Antibody recognition of a bS18 alanine N-acetyltransferase

A leucine in a loop, followed directly by two acidic residues, marked the binding site on [ribosomal protein bS18]-alanine N-acetyltransferase from Synechococcales. The binder was an antibody Fv. Every structure and binding outcome described here was computed, not measured.

Target sequence: MVTGPAPLSLSDLAACLQLDQQALGGLWTESQWRTELQEASRPGVGLWQGEALVAMACGWLILDELHITVVAVDPQWRRLGLGQQVLAALLAEARGRAASRATLEVATGNGAARGLYARFGFRDAGIRRGYYRSGEDALIQWLDLRT

Starting antibody: VH: EVQLQESGPSLVKPSQTLSLTCSVTGDSVKKRTWSWIRKFPGNKLEYMGYISADGYTVYHPSLKSRISITRDTSKNQYYLQLNSVTTEDTATYYCARSSLDYWGQGTSVTVSS VL: DIVLTQSPATLSVTPGDSVSLSCRASQSVIFRLHWYQQKSHESPRLLIKYVDERASGIPSRFSGSGSGTDFTLSINSVETEDFGMYFCQQIFSQTLTFGGGTKLEIK

The two are predicted to dock like this:
């Protein structure tokens, strides 16, 4: 039924734009998604139902570290473990490329995302007050990938 | 303990190619990301680029046409090649581990006729 | 490129003083900013990573703060061994850049 996880590529551009709009309200423009999907240092993975992209996770590899930039699940497909599956696959990709650490930002009020990250063992590294345009704080978290 | 040591010429003529070697002990070139950085007269630092554990390279855009970073994992070394040098490439060159927590001692390179 | 502007260019102090060094980024680097010390005739030394995490072996008199575009390195009770150059560096973009440096010198 759901297929993947599998790497995202430029041929998935339209699907990434659609899921971004549905799950995140349009985080990146088409031009930004094109860059994300073309750069070898910017891994992304997805899960599909038929031709529809229903979950994705993306990050940036800079030096030996993965900065997780997107974990998105289609609202109609939530609570089925798809976020966990795409995040696990992204972390596995980073480990295979010898990344030593993963980091992310998450809104302090985003209990669902924080619960997901806690299951992976992400640990608190600090709070950035007023980080989001809404004025909400960001919790900064990290995970040691060498274990 | 991780140690890095640069080696190569101290004097290079304009238009020639600068070639430097970084020898690494106490860690594996194959398993990490390794960087080249230079410091110009006047204390300006420039991050030149890196080679990742999987062999992918990232270069500063201003150097992209002239720079090459390569490695030899059997010798536990990685290399900088900078083509078509000018006097503006006169600097101290450093190799460093990815997070810049371990640096070589640096090697001074003068580009002059 | 993300430009990092450090101020002041030179800071003259007496051992025992407490000081703050500024680094300002031309665009947000969130928390992906490091600090380095370089003493005369030595290689740079990582002091602080990710704004406020001291690197291994760095004395507690060094601390970092800030976010987004404005960052500060603080040294409580400067010691004679602390004189030298201090650089900030961003690792937010693939084009990694350093600030122009602040020279900490004895008054």
């Amino acid at each position: 039924m759901v297929t993947g996880p599998a790497p995202l590529s430029l041929s998935d551009l339209a699907a990434c734009l659609q899921l971004d709009q549905q799950a995140l309200g349009g985080l990146w423009t088409e031009s930004q998604w094109r860059t994300e999907l073309q750069e070898a240092s910017r891994p992304g993975v997805g899960l599909w139902q038929g031709e529809a992209l229903v979950a994705m996770a993306c990050g940036w590899l800079i030096l030996d570290e993965l900065h997780i930039t997107v974990v998105a699940v289609d609202p109609q497909w939530r609570r089925l473990g798809l976020g966990q599956q795409v995040l696990a696959a992204l972390l596995a990709e980073a480990r295979g490329r010898a990344a030593s650490r993963a980091t992310l930002e998450v809104a302090t009020g985003n209990g669902a995302a924080r619960g997901l990250y806690a299951r992976f063992g992400f640990r608190d590294a600090g709070i950035r007050r007023g980080y989001y345009r809404s004025g909400e704080d960001a919790l900064i978290q990290w995970l040691d990938l060498r274990t | 303990e991780v140690q890095l040591q640069e080696s190569g010429p101290s004097l290079v003529k304009p238009s020639q190619t600068l070639s430097l070697t970084c020898s690494v002990t106490g860690d594996s070139v194959k398993k990490r990301t390794w960087s080249w950085i230079r410091k110009f007269p006047g204390n300006k630092l420039e991050y030149m680029g890196y080679i990742s554990a999987d062999g992918y390279t990232v270069y500063h855009p201003s150097l992209k046409s002239r720079i090459s970073i390569t490695r030899d994992t059997s010798k536990n070394q990685y290399y900088l090649q900078l083509n078509s040098v000018t006097t503006e490439d006169t600097a101290t060159y450093y190799c460093a581990r990815s997070s810049l927590d371990y640096w070589g001692q640096g090697t001074s390179v003068t580009v002059s006729s | 490129d993300i430009v990092l502007t450090q101020s002041p260019a030179t800071l003259s102090v007496t051992p025992g003083d407490s000081v703050s060094l500024s680094c300002r980024a031309s665009q947000s680097v969130i928390f992906r900013l490091h600090w380095y010390q370089q003493k005369s005739h030595e290689s740079p030394r990582l002091l602080i990573k990710y704004v406020d995490e001291r690197a291994s072996g760095i004395p507690s008199r060094f601390s970092g703060s800030g976010s987004g575009t404005d960052f500060t390195l603080s040294i409580n009770s400067v010691e004679t061994e602390d004189f030298g150059m201090y650089f900030c560096q961003q690792i937010f973009s693939q084009t990694l850049t350093f600030g122009g440096g602040t020279k900490l010198e004895i008054k």

Numbering runs sequentially along each chain. Antibody residues are labelled heavy or light, and all others belong to the target. Each trial was compared with the parent sequence, the best design up to that point.

Trial 1. Light I30W/light R32Y replaced an isoleucine lying against Glu105 and Tyr131 and an arginine hydrogen-bonded to His67 and Thr103. The variant underperformed severely in silico. No reliable binding mode emerged, perhaps because two aromatic rings fitted this polar patch poorly.

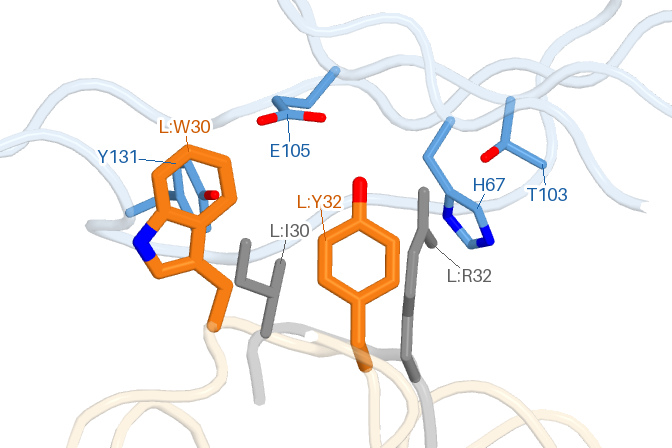
Light I30W/light R32Y near His67, Thr103, Glu105 and Tyr131, with old side chains gray, new ones orange and target residues blue. Here and below, any dashes link polar atoms that lie close in one sampled model; the text counts only contacts that most of the models share.

Trial 2. Heavy Y50Q/heavy S98H/light L96F altered the surroundings of the loop. Heavy Tyr50 and light Leu96 had touched Leu63, the tyrosine also bonding to its backbone, while heavy Ser98 hydrogen-bonded to Asp64. The change was predicted to be highly damaging. The complex could not be modelled with confidence, possibly because the fit around Leu63 was disrupted.

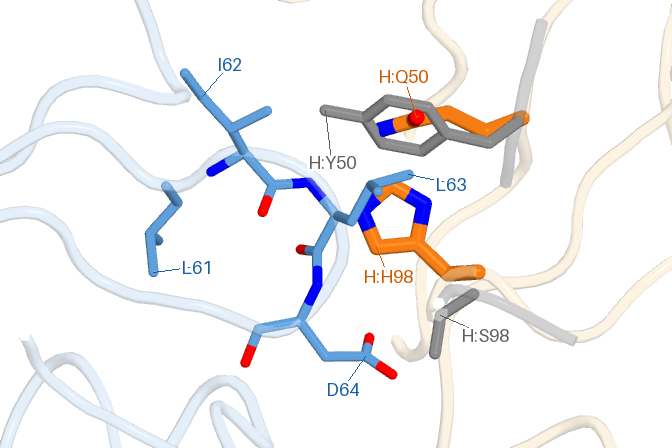
Heavy Y50Q/heavy S98H, laid onto the parent's pose, beside Leu63 and Asp64.

Trial 3. Heavy R32Y/light F31E/light Y50N replaced, respectively, an arginine near Arg146, a phenylalanine against Glu105, Arg128 and Ile140, and a tyrosine bonded to Glu65 and resting on Arg101. These substitutions were expected to reduce affinity sharply. Light Glu31 brought negative charge close to Glu105, and light Asn50 lost the Glu65 bond, which probably outweighed contacts gained elsewhere.

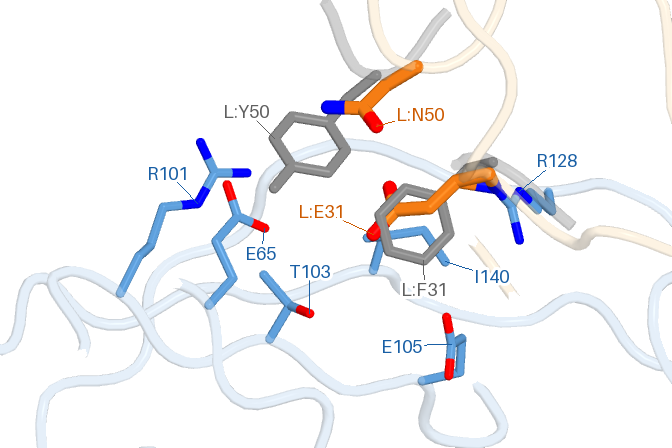
Light F31E/light Y50N among Glu65, Arg101, Glu105 and Arg128.

Trial 4. Light I30F/light R32Y/light I91V changed the isoleucine beside Glu105 and Tyr131, the arginine bonded to His67 and Thr103, and an isoleucine grazing Ile62 and Leu63. This design underperformed in silico. Light Phe30 kept only Tyr131, and light Tyr32 met His67 without the former hydrogen bonds, a plausible cost.

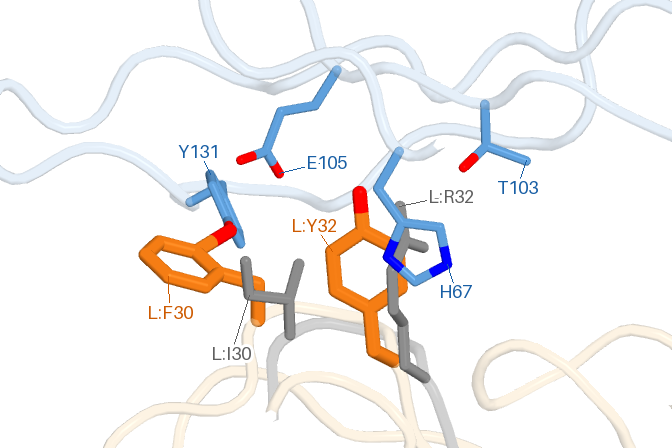
Light I30F/light R32Y facing His67, Thr103, Glu105 and Tyr131.

Trial 5. Heavy S35T/heavy D54E/heavy Y56S involved a serine just reaching Leu63, an aspartate salt-bridged to Arg97, and a tyrosine brushing Ala40 and Ser41. The combination was predicted to be damaging. The salt bridge survived and heavy Thr35 changed little, but heavy Ser56 lost contact, suggesting that the ring had been useful.

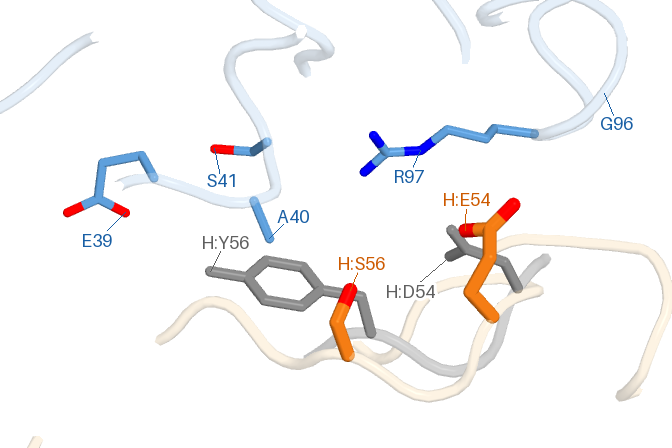
Heavy D54E/heavy Y56S near Ala40, Ser41 and Arg97.

Trial 6. Heavy T33V/heavy S98G/light I30S replaced a threonine against Leu63, the serine bonded to Asp64, and the isoleucine beside Glu105 and Tyr131. The variant outperformed in silico and became the parent sequence. Heavy Val33 covered Leu63 and Asp64, while heavy Gly98 gave up the serine's bond. Light Ser30 hydrogen-bonded to Glu105 and Tyr131, and light Tyr50 and light Asp52 engaged Arg128. Smaller side chains may have let the antibody settle more favorably.

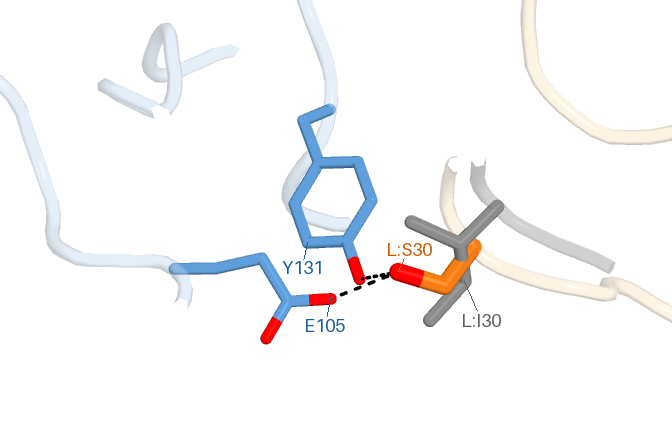
Light I30S beside Glu105 and Tyr131.

Trial 7. Heavy V33L/light F31M/light Q94T changed the valine over Leu63 and Asp64, the phenylalanine spanning Thr103, Glu105, Arg128 and Ile140, and a glutamine bonded to Ser41 and the Leu61 backbone. A large reduction in affinity was expected. No dependable pose was obtained, although crowding of the loop by heavy Leu33 was one possible cause.

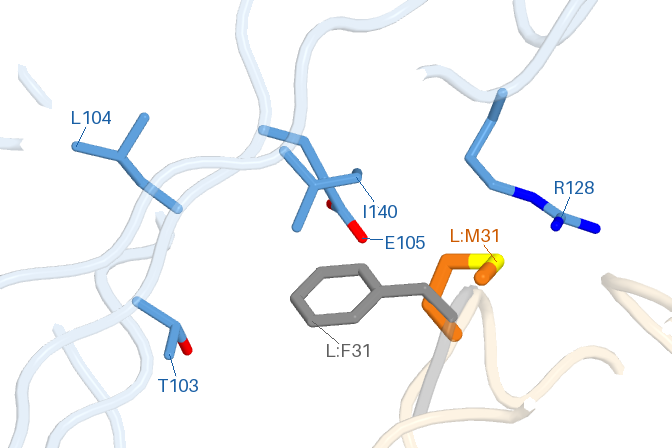
Light F31M near Thr103, Glu105, Arg128 and Ile140.

Trial 8. Heavy A53G/light I91Q replaced an alanine skimming Ala98 and an isoleucine now against His67. The pair was predicted to be advantageous and was carried forward. Light Gln91 hydrogen-bonded to the Ile62 backbone and Asp64 while lying along Leu63, and heavy Gly53 remained peripheral. Light Ser30 lost Tyr131, but heavy Val33 gained Ala98. The glutamine's match to the loop's mixed chemistry was the likeliest benefit, though it was not tested alone.

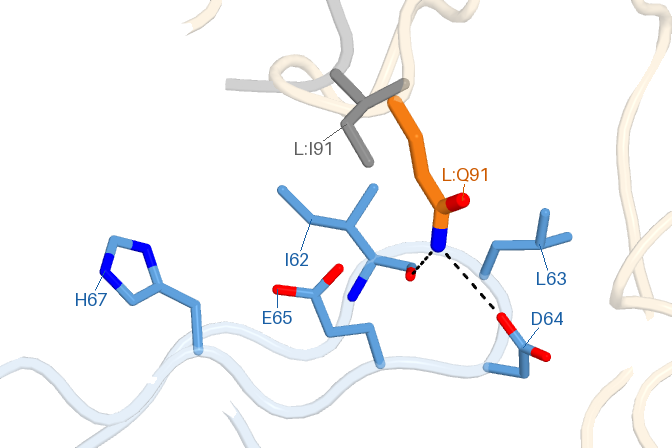
Light I91Q alongside Ile62, Leu63, Asp64 and His67.

Trial 9. Heavy Y56T/light F31I/light Q94L removed a tyrosine against Ala40 and Ser41, the phenylalanine over Thr103, Arg128 and Ile140, and the glutamine bonded to Ser41 and Leu61. The set was predicted to be tolerated, without gain, and was not retained. Heavy Thr56 only grazed Arg97, light Ile31 kept Ile140, and light Leu94 touched Ser41 and Ile62. Nonpolar contact may have offset the lost bonds.

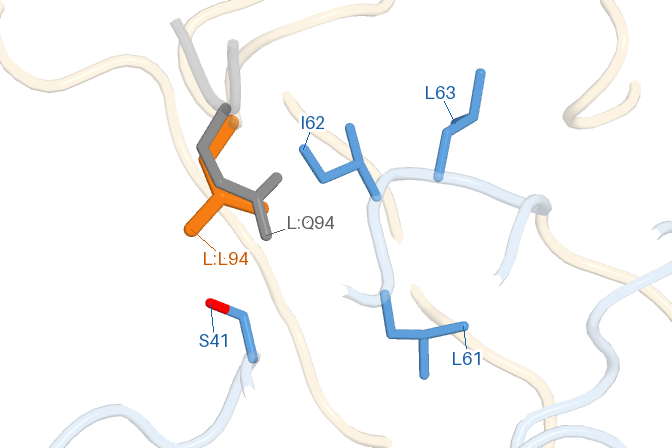
Light Q94L next to Ser41, Leu61 and Ile62.

Trial 10. Heavy G98M/heavy S99R/light S93M enlarged three marginal residues, the heavy pair near Asp64 and the light serine near Ile62. In silico, the variant underperformed. Both new heavy side chains reached Asp64, and heavy Arg99 formed a salt bridge with it and a hydrogen bond to Ser100. However, that arginine also approached Arg101, and light Arg32 lost a salt bridge to Glu105. Repulsion or crowding may have outweighed the gains.

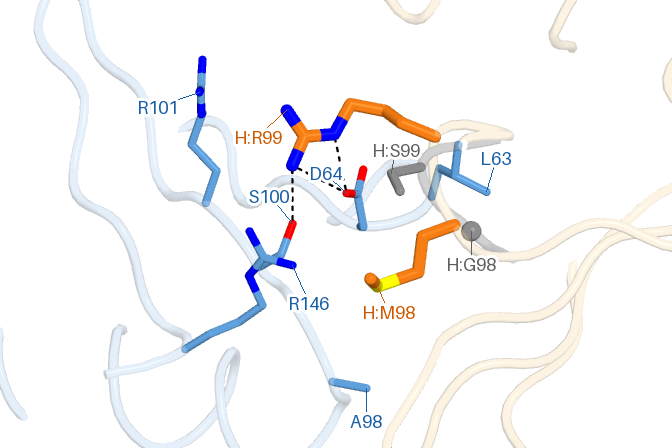
Heavy G98M/heavy S99R near Asp64, Ser100 and Arg101.

Trial 11. Light Q91N/light S93K shortened the glutamine bonded to Ile62 and Asp64 and replaced the serine bordering Ile62. This was expected to reduce affinity. Light Lys93 stayed marginal, and light Asn91 made neither hydrogen bond, probably for lack of reach. A new bond from the heavy Ser99 backbone to Asp64 apparently did not compensate.

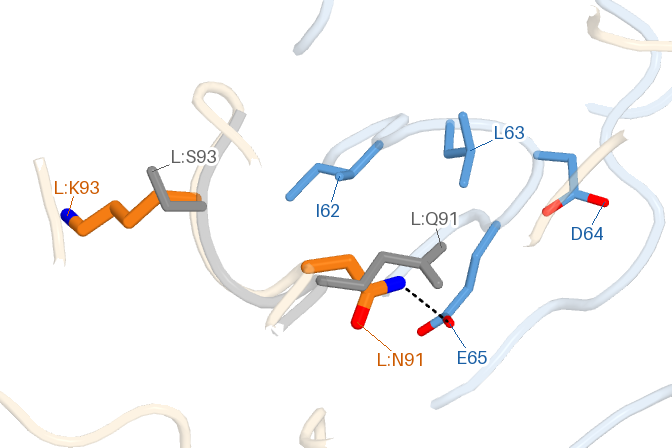
Light Q91N/light S93K beside Ile62, Leu63 and Asp64.

Trial 12. Heavy V33R/heavy D54N/heavy S99T replaced the valine touching Leu63, Asp64 and Ala98, the aspartate paired with Arg97, and a serine at the edge of Asp64. The predicted damage was severe. The antibody could not be placed reliably. Adding a bulky cation while removing the partner of Arg97 may have been responsible.

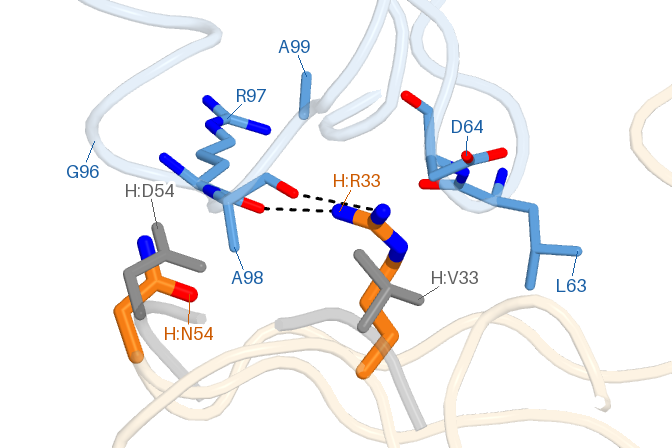
Heavy V33R/heavy D54N near Leu63, Asp64, Arg97 and Ala98.

Trial 13. Heavy K30T/light R32K changed a lysine without persistent contacts and the arginine that bridged Glu65 and Glu105 and bonded to Thr103. Affinity was expected to stay about the same, so the parent sequence stood. Light Lys32 lost Glu105 but kept the Glu65 bridge and bonded to His67 and Thr103, apparently an even exchange.

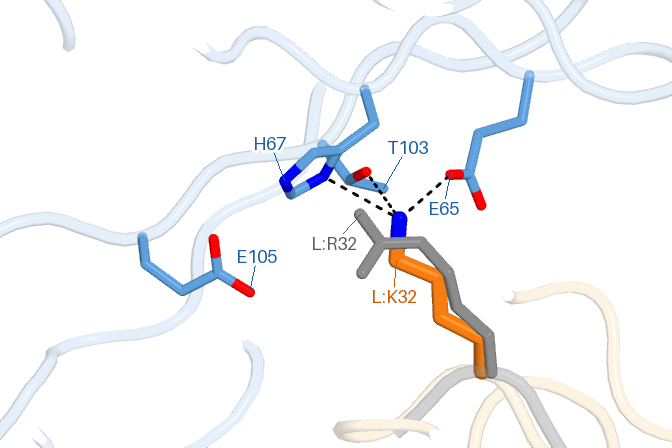
Light R32K among Glu65, His67, Thr103 and Glu105.

Trial 14. Heavy S99D/light S93G replaced serines in faint contact with Asp64 and Ile62, respectively. The design underperformed its parent in silico. Heavy Asp99 sat close to Asp64, probably repelling it. Light Gln94 also lost its hold on Leu61 and Ile62, perhaps loosened by the neighboring glycine.

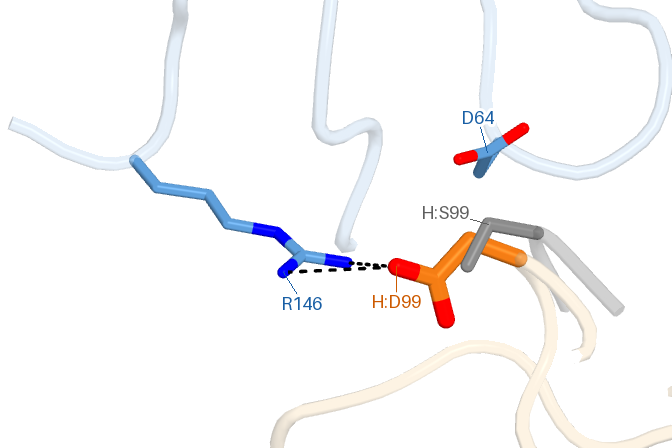
Heavy S99D near Asp64 and Arg146.

Trial 15. Light F31I/light R32K replaced the phenylalanine over Thr103, Arg128 and Ile140 and the arginine between Glu65 and Glu105. Together they were expected to enhance affinity, and both were adopted. Light Ile31 rested on Ile140, while light Lys32 engaged Glu65, His67 and Thr103. Each had appeared in a neutral trial with other substitutions, so the two may have fitted best together. The contacts alone did not explain the gain.

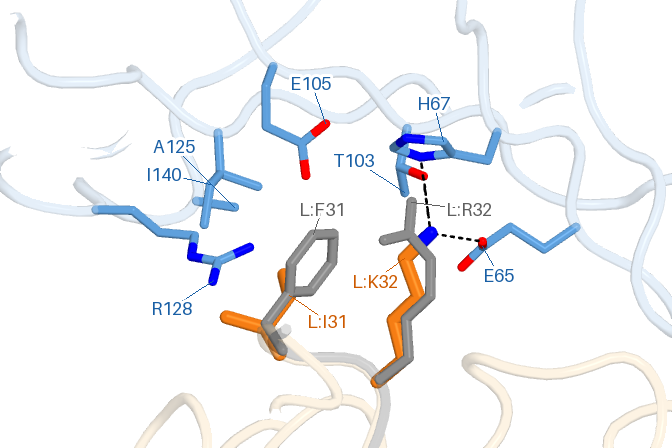
Light F31I/light R32K facing Glu65, His67, Thr103 and Ile140.

Trial 16. Light S30A/light K32R changed a serine loosely adjoining Glu105, Arg128 and Ile140 and the lysine engaging Glu65, His67 and Thr103. The substitutions were predicted to be damaging. Light Ala30 merely brushed Arg128, yet light Arg32 kept the lysine's bonds and regained Glu105. The contacts offered no clear reason for the decline.

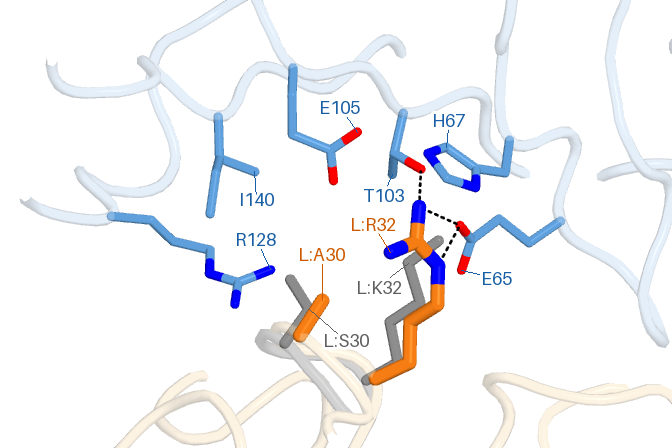
Light S30A/light K32R near Glu65, His67, Glu105 and Arg128.

Trial 17. Heavy S35Q/heavy Y50L/light S30H replaced a serine bordering Leu63, the tyrosine bonded to that residue's backbone, and the serine near Glu105 and Arg128. The variant underperformed by a wide margin in silico. Light His30 bonded to Glu105 and Arg128, and both new heavy residues touched Leu63. However, the backbone bond disappeared and heavy Val33 lost Leu63, so a disturbed loop fit was the likely cost.

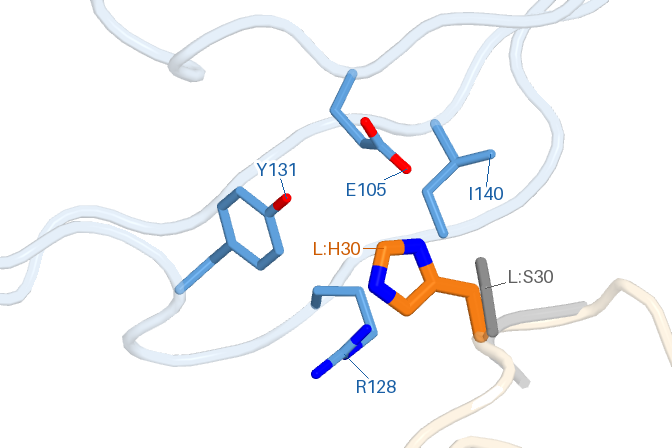
Light S30H among Glu105, Arg128 and Tyr131.

The best design came from trial 15 and carried heavy T33V/A53G/S98G and light I30S/F31I/R32K/I91Q. It far outperformed the starting antibody in silico, with a confidently predicted interface.

Final antibody: VH: EVQLQESGPSLVKPSQTLSLTCSVTGDSVKKRVWSWIRKFPGNKLEYMGYISGDGYTVYHPSLKSRISITRDTSKNQYYLQLNSVTTEDTATYYCARGSLDYWGQGTSVTVSS VL: DIVLTQSPATLSVTPGDSVSLSCRASQSVSIKLHWYQQKSHESPRLLIKYVDERASGIPSRFSGSGSGTDFTLSINSVETEDFGMYFCQQQFSQTLTFGGGTKLEIK

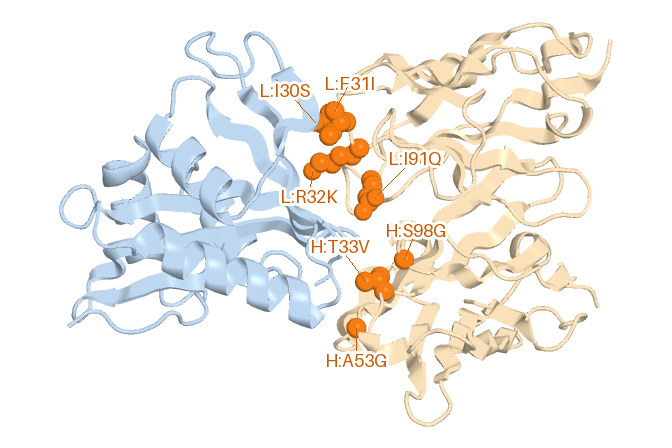
The final complex, with the target pale blue, the antibody pale orange and side chains differing from the start as orange spheres.

The predictions favored enclosing Leu63 with compact nonpolar side chains, heavy Val33 and light Leu96, while hydrogen-bonding to the adjoining backbone and Asp64 through heavy Tyr50 and a full-length glutamine at light 91. They also favored complementary charges: lysine at light 32 for Glu65, and acids at heavy 54 and light 53 for Arg97 and Arg101. Light Tyr50 linked Glu65 and Arg101, light Ile31 suited Ile140, and heavy Tyr56 and light Gln94 covered the Ser41 edge, although both appeared replaceable.

Because substitutions came in groups, the warnings remain inferences. The predictions disfavored large side chains at heavy 33, heavy 98 and light 30, tyrosine at light 32, loss of heavy Tyr50, and charges placed beside like charges on Asp64, Arg101 or Glu105. Added contacts did not reliably help when the fit around Leu63 was disturbed.